The target was a cupin domain protein from Bacillaceae.

Target sequence: MEKANLKSYITYDSNQFTKRIVFKDQSSTAFVLNFQPGQTLPAHKHPGSTVYLQVLTGSGEFTIDNQTVKVEENDLLAVEEDEELAFANTGEQLTSLYVVLTKIPNEAYAKDI

Starting minibinder sequence: SEAEREIRRFRDLVGDVMPLLMAGVADDPEYRRLMFRHLRDAYHIMLRYADKLSAKDKQDFETAARQFLGAPPGPNETWEELLDRKENQ

This is the structural model for those sequences.
Amino acid sequence: MEKANLKSYITYDSNQFTKRIVFKDQSSTAFVLNFQPGQTLPAHKHPGSTVYLQVLTGSGEFTIDNQTVKVEENDLLAVEEDEELAFANTGEQLTSLYVVLTKIPNEAYAKDI
Amino acid sequence: SEAEREIRRFRDLVGDVMPLLMAGVADDPEYRRLMFRHLRDAYHIMLRYADKLSAKDKQDFETAARQFLGAPPGPNETWEELLDRKENQ
Repeated sequence: MEKANLKSYITYDSNQFTKRIVFKDQSSTAFVLNFQPGQTLPAHKHPGSTVYLQVLTGSGEFTIDNQTVKVEENDLLAVEEDEELAFANTGEQLTSLYVVLTKIPNEAYAKDI
Repeated sequence: SEAEREIRRFRDLVGDVMPLLMAGVADDPEYRRLMFRHLRDAYHIMLRYADKLSAKDKQDFETAARQFLGAPPGPNETWEELLDRKENQ
């Protein structure tokens, strides 16, 4: 069992967004992304994974396959492997996201027996 | 068309770098070489099709490249020159 406090992973940098790993194992990674106003996460996909993103503090806009989704504290998104994900801190506040990247189970394990 | 294909390739090249950066494999020599190659190829497309790429496309390249390299280009330095300098370090 491992315990962490996410406040310890909230660190901002004026030159670029930061990523702080909280937990990592063979099937998942949990981390915090930290954005000063105006900082962005470029558009990309996560093949082989589902991504869960929770707004810890602040606000912003996700772009999911060209659809803009405004978010605020405690909003939670589930993003599938084939969806393109981007984020922008469009507000004037510091924003932090809690992110869990998890592998999609092997198809054999996802079937009924 | 050729332009649409190259713009799609540009977006794919930039987008493929981000999962590698987020996975923390930038120190692996094979992945490091792959990321340099992707960003160089994307930069060359950006030079040829700058007037057809959106502001967001260009911002995505610059953000990904800055995150990978740790710094933006100097005042009289192109992204390609920075990529070459960092790869040779």

All structures and binding outcomes described here were computed predictions, not measurements.

Under the first variant, Leu21 to Asp with Asp60 to Glu, interaction with the target was predicted to be strongly disfavoured. The binder's Leu21 had grazed target Lys19, and its Asp60 had rested against target Pro42. The model could not place the variant reliably, so neither replacement could be singled out, and the starting design remained the running best.

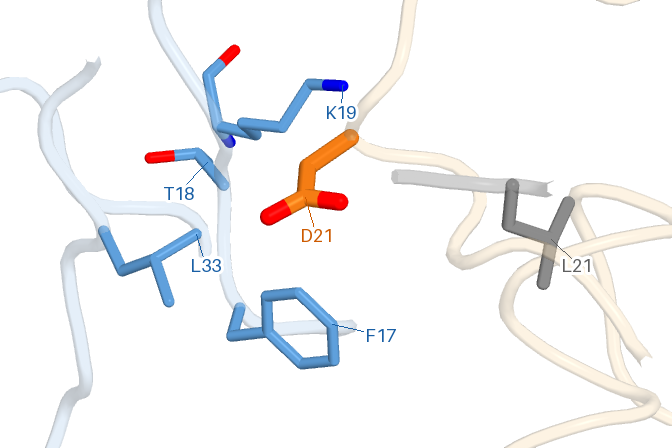
Leu21 to Asp, overlaid on the earlier pose near target Phe17, Thr18, Lys19 and Leu33, with the old side chain gray, the new one orange and target residues blue. Each close-up shows one of several predicted models, with close polar atoms joined by dashes; only those that persist from model to model count as bonds in the text.

The binder was next given Asp16 to Ala and Ala23 to Leu. The predicted outcome for binding was essentially no change. Position 16 made no lasting contact either way. Ala23 had only skirted the target, whereas leucine reached target Leu101 and made a backbone hydrogen bond to target Lys24. These contacts brought no clear benefit, and neither replacement was kept.

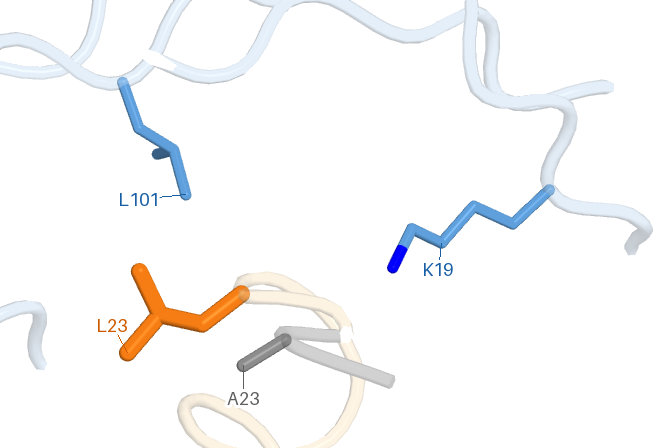
Ala23 to Leu, with target Lys19 and Leu101.

Ala23 to Leu together with Asp60 to Asn was predicted to compromise affinity severely. No dependable complex emerged. The leucine had just been tolerated, so either the change beside target Pro42 or this particular combination might have been responsible.

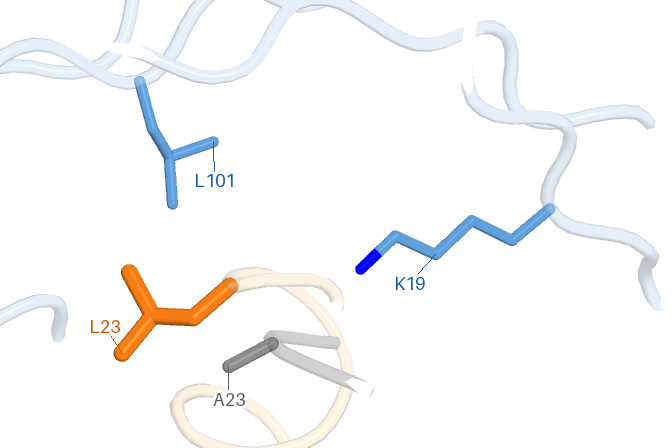
Ala23 to Leu beside target Lys19 and Leu101.

With Gly24 to Asp, Gln59 to Arg and Asp60 to Ser, the modelled interaction was heavily disfavoured. The binder's loop residue Gly24 had lain at the fringe of target Lys19, and Gln59, on helix 3, at the fringe of target Thr40. The variant's placement was too uncertain to reveal new contacts.

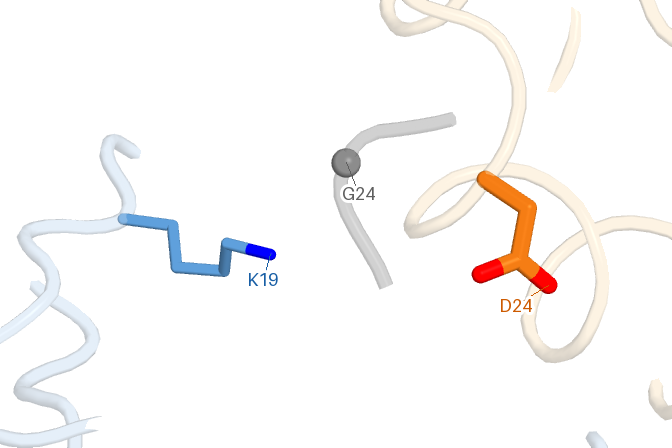
Gly24 to Asp, overlaid on the earlier pose near target Lys19.

Another variant paired Pro19 to Gly with Asp60 to Asn. The predicted outcome was a large improvement. The binder's Pro19 had leaned on target His44; glycine only brushed it, while Asn60 kept the contact with target Pro42. Meanwhile the binder's Met18 gained target Phe17 and Leu41, and its Met22 gained target His44. Removing the rigid proline may have let helix 1 seat its methionines better, although credit belonged to the pair. This became the running best, and it also showed that Asn60 was not harmful in itself.

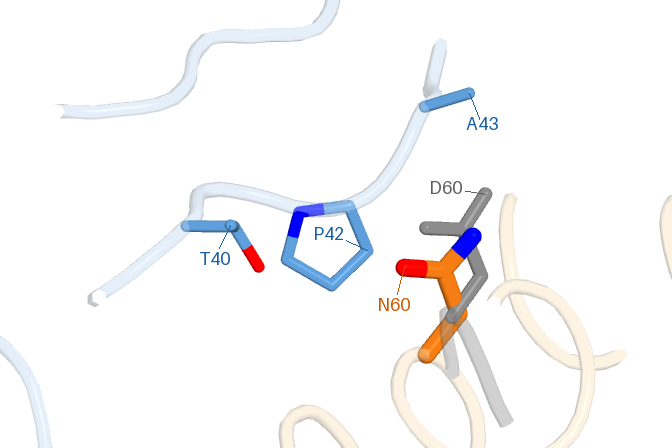
Asp60 to Asn, with target Thr40, Pro42 and Ala43.

Met18 to Phe, Gly24 to Ala and Glu62 to Gln were computed to weaken affinity drastically. Met18 had nestled among target Phe17, Leu41, Pro42 and His44, Gly24 now had a backbone hydrogen bond to target Lys24, and Glu62 had no regular partner. A stiff ring might not fit where flexible methionine did, but without a credible pose that remained conjecture.

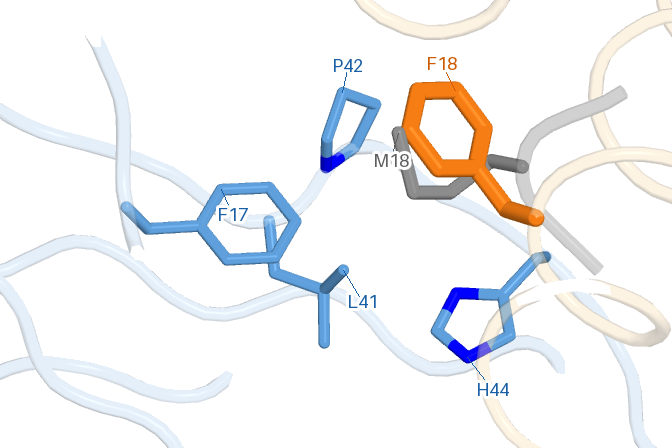
Met18 to Phe among target Phe17, Leu41, Pro42 and His44.

Under Ala23 to Ser and Gln67 to Arg, the predicted interaction was strongly disfavoured. Locally little changed: serine stayed marginal to target Leu101, and arginine preserved glutamine's packing and hydrogen bond with target Phe17. The losses lay elsewhere, including the backbone hydrogen bonds from binder Leu21 to target Lys19 and from binder Gly24 to target Lys24. The contacts did not show which replacement caused this.

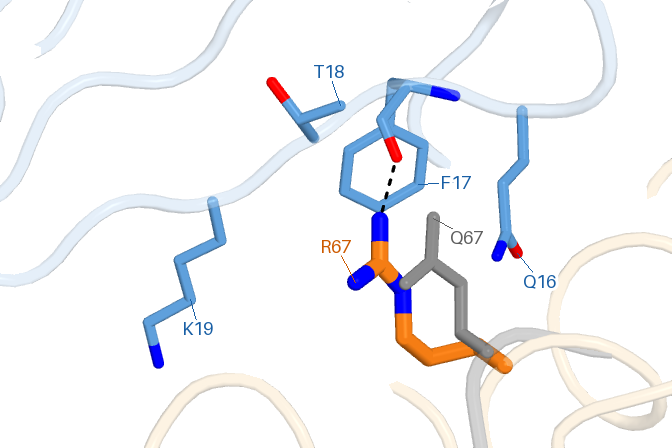
Gln67 to Arg, with target Gln16, Phe17, Thr18 and Lys19.

The binder then received Gly19 to Pro and Thr63 to Val. The predicted result was a steep decline. Valine covered target Phe17 and Pro42 as threonine had. Proline regained target His44, but both binder methionines lost target Phe17, and Met18 also lost target Leu41. This supported the idea that proline hindered their seating.

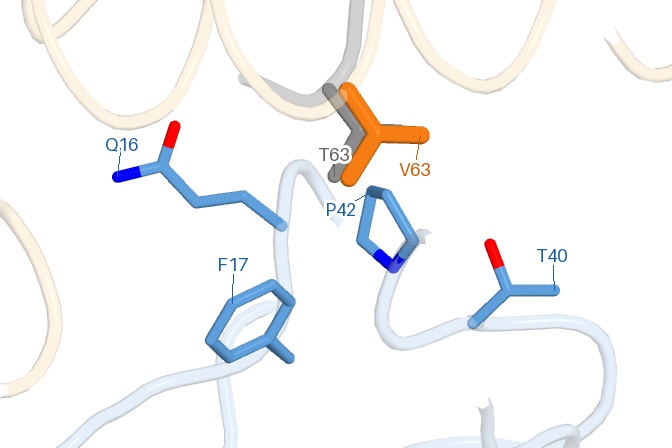
Thr63 to Val, with target Gln16, Phe17, Thr40 and Pro42.

Gly24 to Asp, Gln59 to Asn and Thr63 to Val were predicted to boost affinity. Asp24 kept the backbone hydrogen bond to target Lys24, added a salt bridge with it and touched target Ile21. The shorter Asn59 turned a glancing contact with target Thr40 into a hydrogen bond. Val63 offered target Phe17 and Pro42 a nonpolar surface in place of a hydroxyl, and binder Met22 picked up target His46. Any of these could have helped, and all three replacements entered the running best.

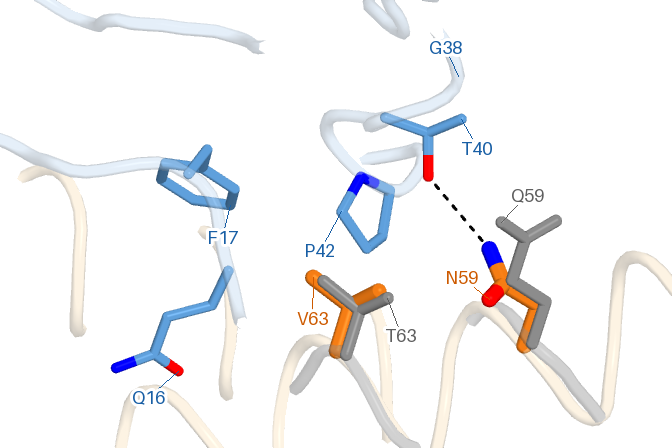
Thr63 to Val and Gln59 to Asn, with target Gln16, Phe17, Gly38, Thr40 and Pro42.

With Arg9 to Asn and Met22 to Gln, the computed interaction was disfavoured. Position 9 stayed clear of the target. Met22 had filled a largely hydrophobic pocket lined by target Phe17, Lys19, Phe31, Leu33, Leu41, His44 and His46. Glutamine retained only His44 and the backbone hydrogen bond to Lys19, suggesting that similar length could not make up for a polar tip.

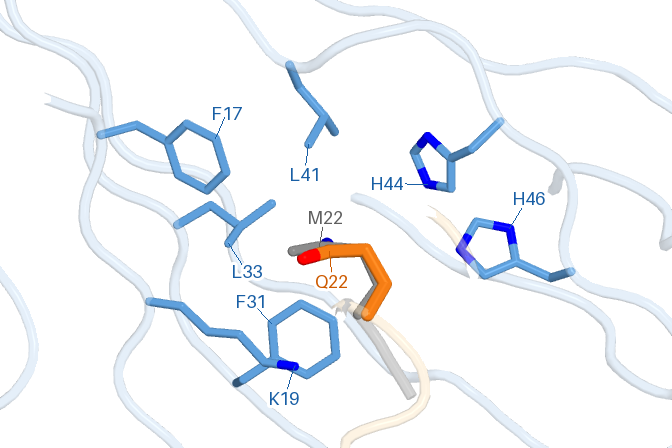
Met22 to Gln, with target Phe17, Lys19, Phe31, Leu33, Leu41, His44 and His46.

A further variant carried Asn60 to Asp, Glu77 to Phe and Gln89 to Asn. The predicted outcome was a decline. Aspartate still met target Pro42, but binder Met22 lost target Phe31 and His46. Since positions 77 and 89 made no persistent contact, the restored charge at 60 was the likeliest cause, though it was not isolated.

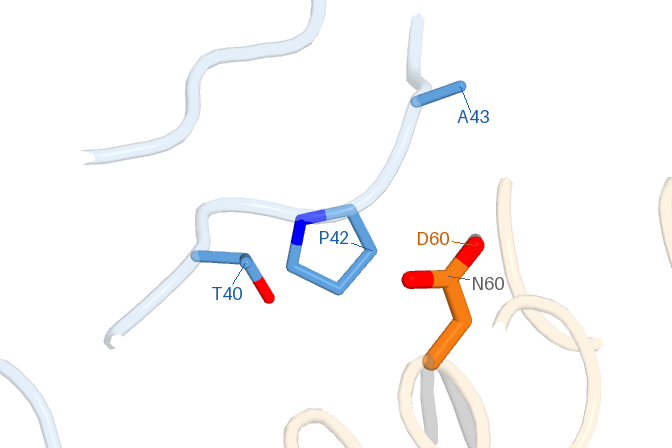
Asn60 to Asp, with target Thr40, Pro42 and Ala43.

Leu21 to Val with Asp24 to Arg was predicted to cut affinity sharply. Valine kept the backbone hydrogen bond to target Lys19. Arginine gave up everything aspartate had with target Ile21 and Lys24, and merely skimmed target Lys19. A positive charge probably suited these lysines poorly.

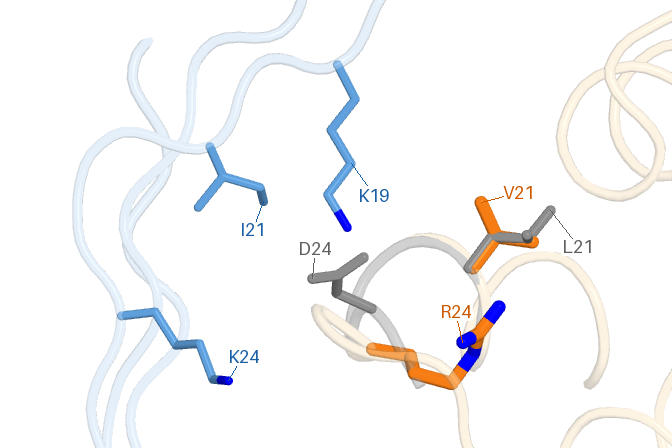
Asp24 to Arg and Leu21 to Val, with target Lys19, Ile21 and Lys24.

Under Asp16 to Ser, Leu20 to Lys and Ala64 to Leu, the modelled interaction was about unaffected. Previously unengaged, binder positions 16 and 20 reached the target's C-terminal tail: serine touched Ile113, and lysine lay against Tyr109 and hydrogen-bonded to its backbone. Position 64 lost a faint contact with target Pro42, and binder Arg66 lost its hydrogen bond to target Asn15. Either the tail offered little or gains and losses cancelled, and the running best stood.

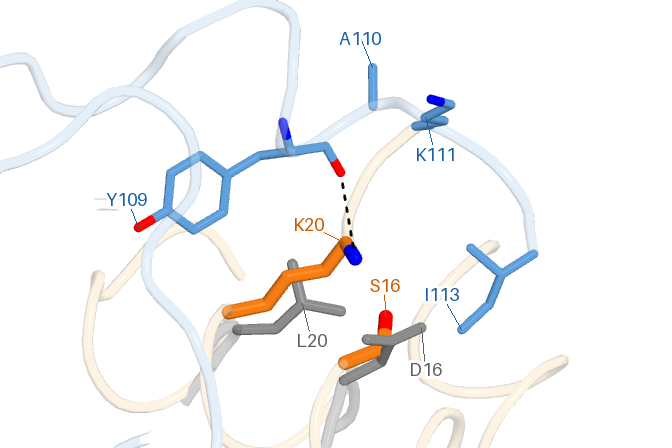
Leu20 to Lys and Asp16 to Ser, with target Tyr109, Ala110, Lys111 and Ile113.

The binder was then altered by Leu20 to Asp, Leu21 to Asn and Leu34 to Phe. Predicted binding fell markedly. Of these leucines only Leu21 had engaged the target, through its backbone, and the model found no convincing arrangement for the variant. Aspartate and asparagine favour helices less than leucine does, so the end of helix 1 may have been unsettled.

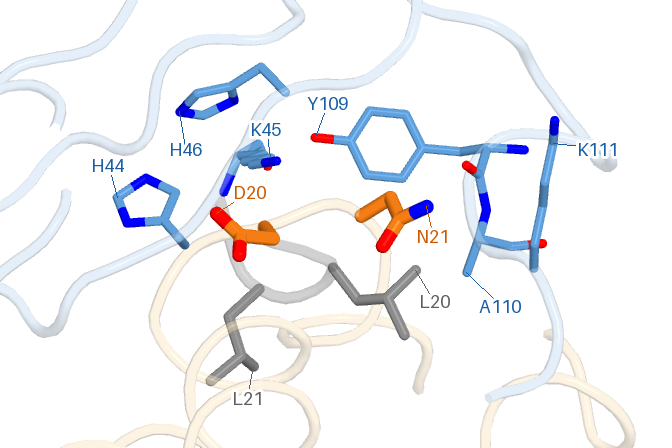
Leu21 to Asn and Leu20 to Asp, overlaid on the earlier pose near target His44, Lys45, His46, Tyr109, Ala110 and Lys111.

Gly19 to Pro, Asp24 to Gly and Asn60 to Asp, all returns to starting residues, were predicted to impair affinity badly. Proline again met target His44, and Asp60 added a hydrogen bond to the backbone of target Ala43. However, Gly24 let go of the target, binder Met18 lost target Leu41, and binder Met22 lost target His44 and His46. The new hydrogen bond apparently could not compensate.

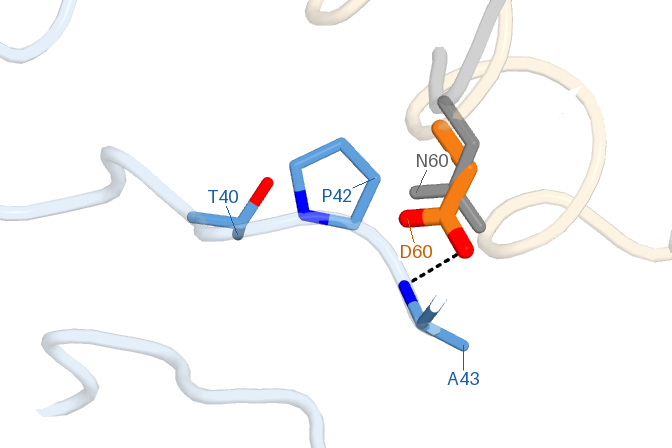
Asn60 to Asp beside target Thr40, Pro42 and Ala43.

With Val63 to Ala and Arg66 to Gln, the predicted interaction was greatly disfavoured. Alanine still touched target Pro42 but fell short of target Phe17. Glutamine traded arginine's packing and hydrogen bond at target Asn15 for similar contacts with target Gln16. Binder Asn59 also lost its bond to target Thr40, so the shorter side chains may have loosened helix 3.

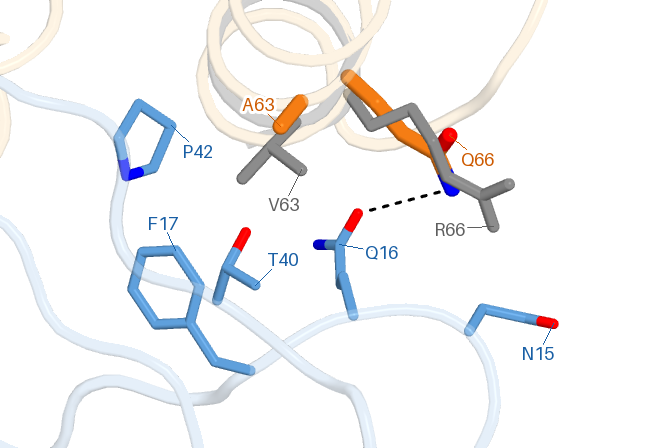
Arg66 to Gln and Val63 to Ala, with target Asn15, Gln16, Phe17, Thr40 and Pro42.

Met22 to Ser and His38 to Glu were introduced together. The computed outcome was a large decline. Position 38, on helix 2, stayed out of contact. Serine kept the backbone bond to target Lys19 and hydrogen-bonded to target His46, but abandoned target Phe17, Phe31, Leu33 and Leu41. As with glutamine, a polar side chain seemed a poor substitute in this pocket.

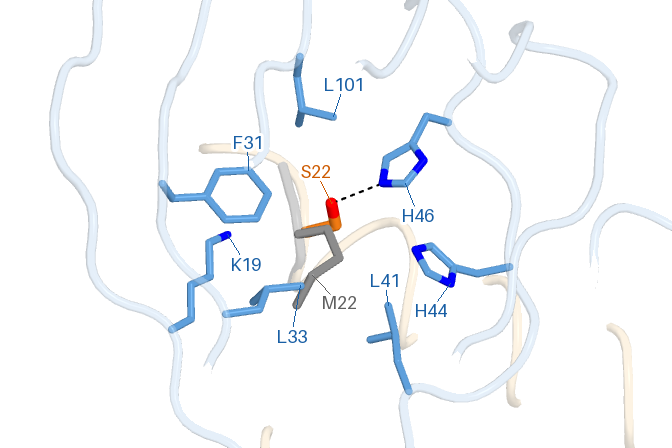
Met22 to Ser, with target Lys19, Phe31, Leu33, Leu41, His44, His46 and Leu101.

Arg9 to Glu, Ala23 to Pro and Arg66 to Val were predicted to reduce affinity substantially. Position 9 remained unengaged. Proline, like leucine earlier, reached target Leu101 and made a backbone hydrogen bond to target Lys24, but binder Met22 lost target His44. Valine forfeited target Asn15 and scarcely reached target Gln16. Losing arginine's reach or distorting helix 1 could each have contributed.

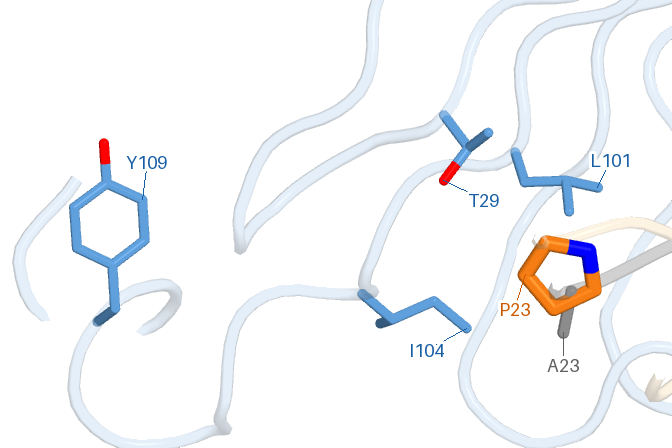
Ala23 to Pro, with target Thr29, Leu101, Ile104 and Tyr109.

The best design overall carried Pro19 to Gly, Gly24 to Asp, Gln59 to Asn, Asp60 to Asn and Thr63 to Val. It was predicted to bind far better than the start, with a confidently modelled interface.

Final sequence: SEAEREIRRFRDLVGDVMGLLMADVADDPEYRRLMFRHLRDAYHIMLRYADKLSAKDKNNFEVAARQFLGAPPGPNETWEELLDRKENQ

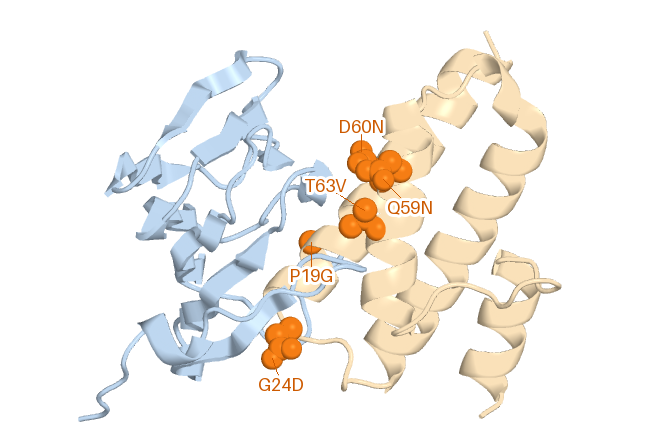
The final complex, with the target pale blue, the binder pale orange and side chains that differ from the start as orange spheres.

The predictions favoured flexible hydrophobic side chains on the binder's helix 1: Met22 in the pocket around target Phe31, Leu33 and Leu41, and Met18 over target Pro42 and His44, with glycine between them at 19. They also favoured an acidic binder residue 24 facing target Lys24, and a helix-compatible residue 21 whose backbone could bond to target Lys19. On helix 3, the preferred set was Asn59 bonding to target Thr40, neutral Asn60 beside target Pro42, Val63 spanning target Phe17 and Pro42, Arg66 reaching target Asn15, and Gln67 bonding to the backbone of target Phe17.

Because replacements always came in groups, each preference was an inference. On that footing, the predictions argued against polar residues at binder position 22, an aromatic ring at 18, a return to proline at 19, positive charge at 24, acids at 60 and shorter side chains at 63 or 66. Extra contacts with target Leu101 or the target's tail brought no predicted gain.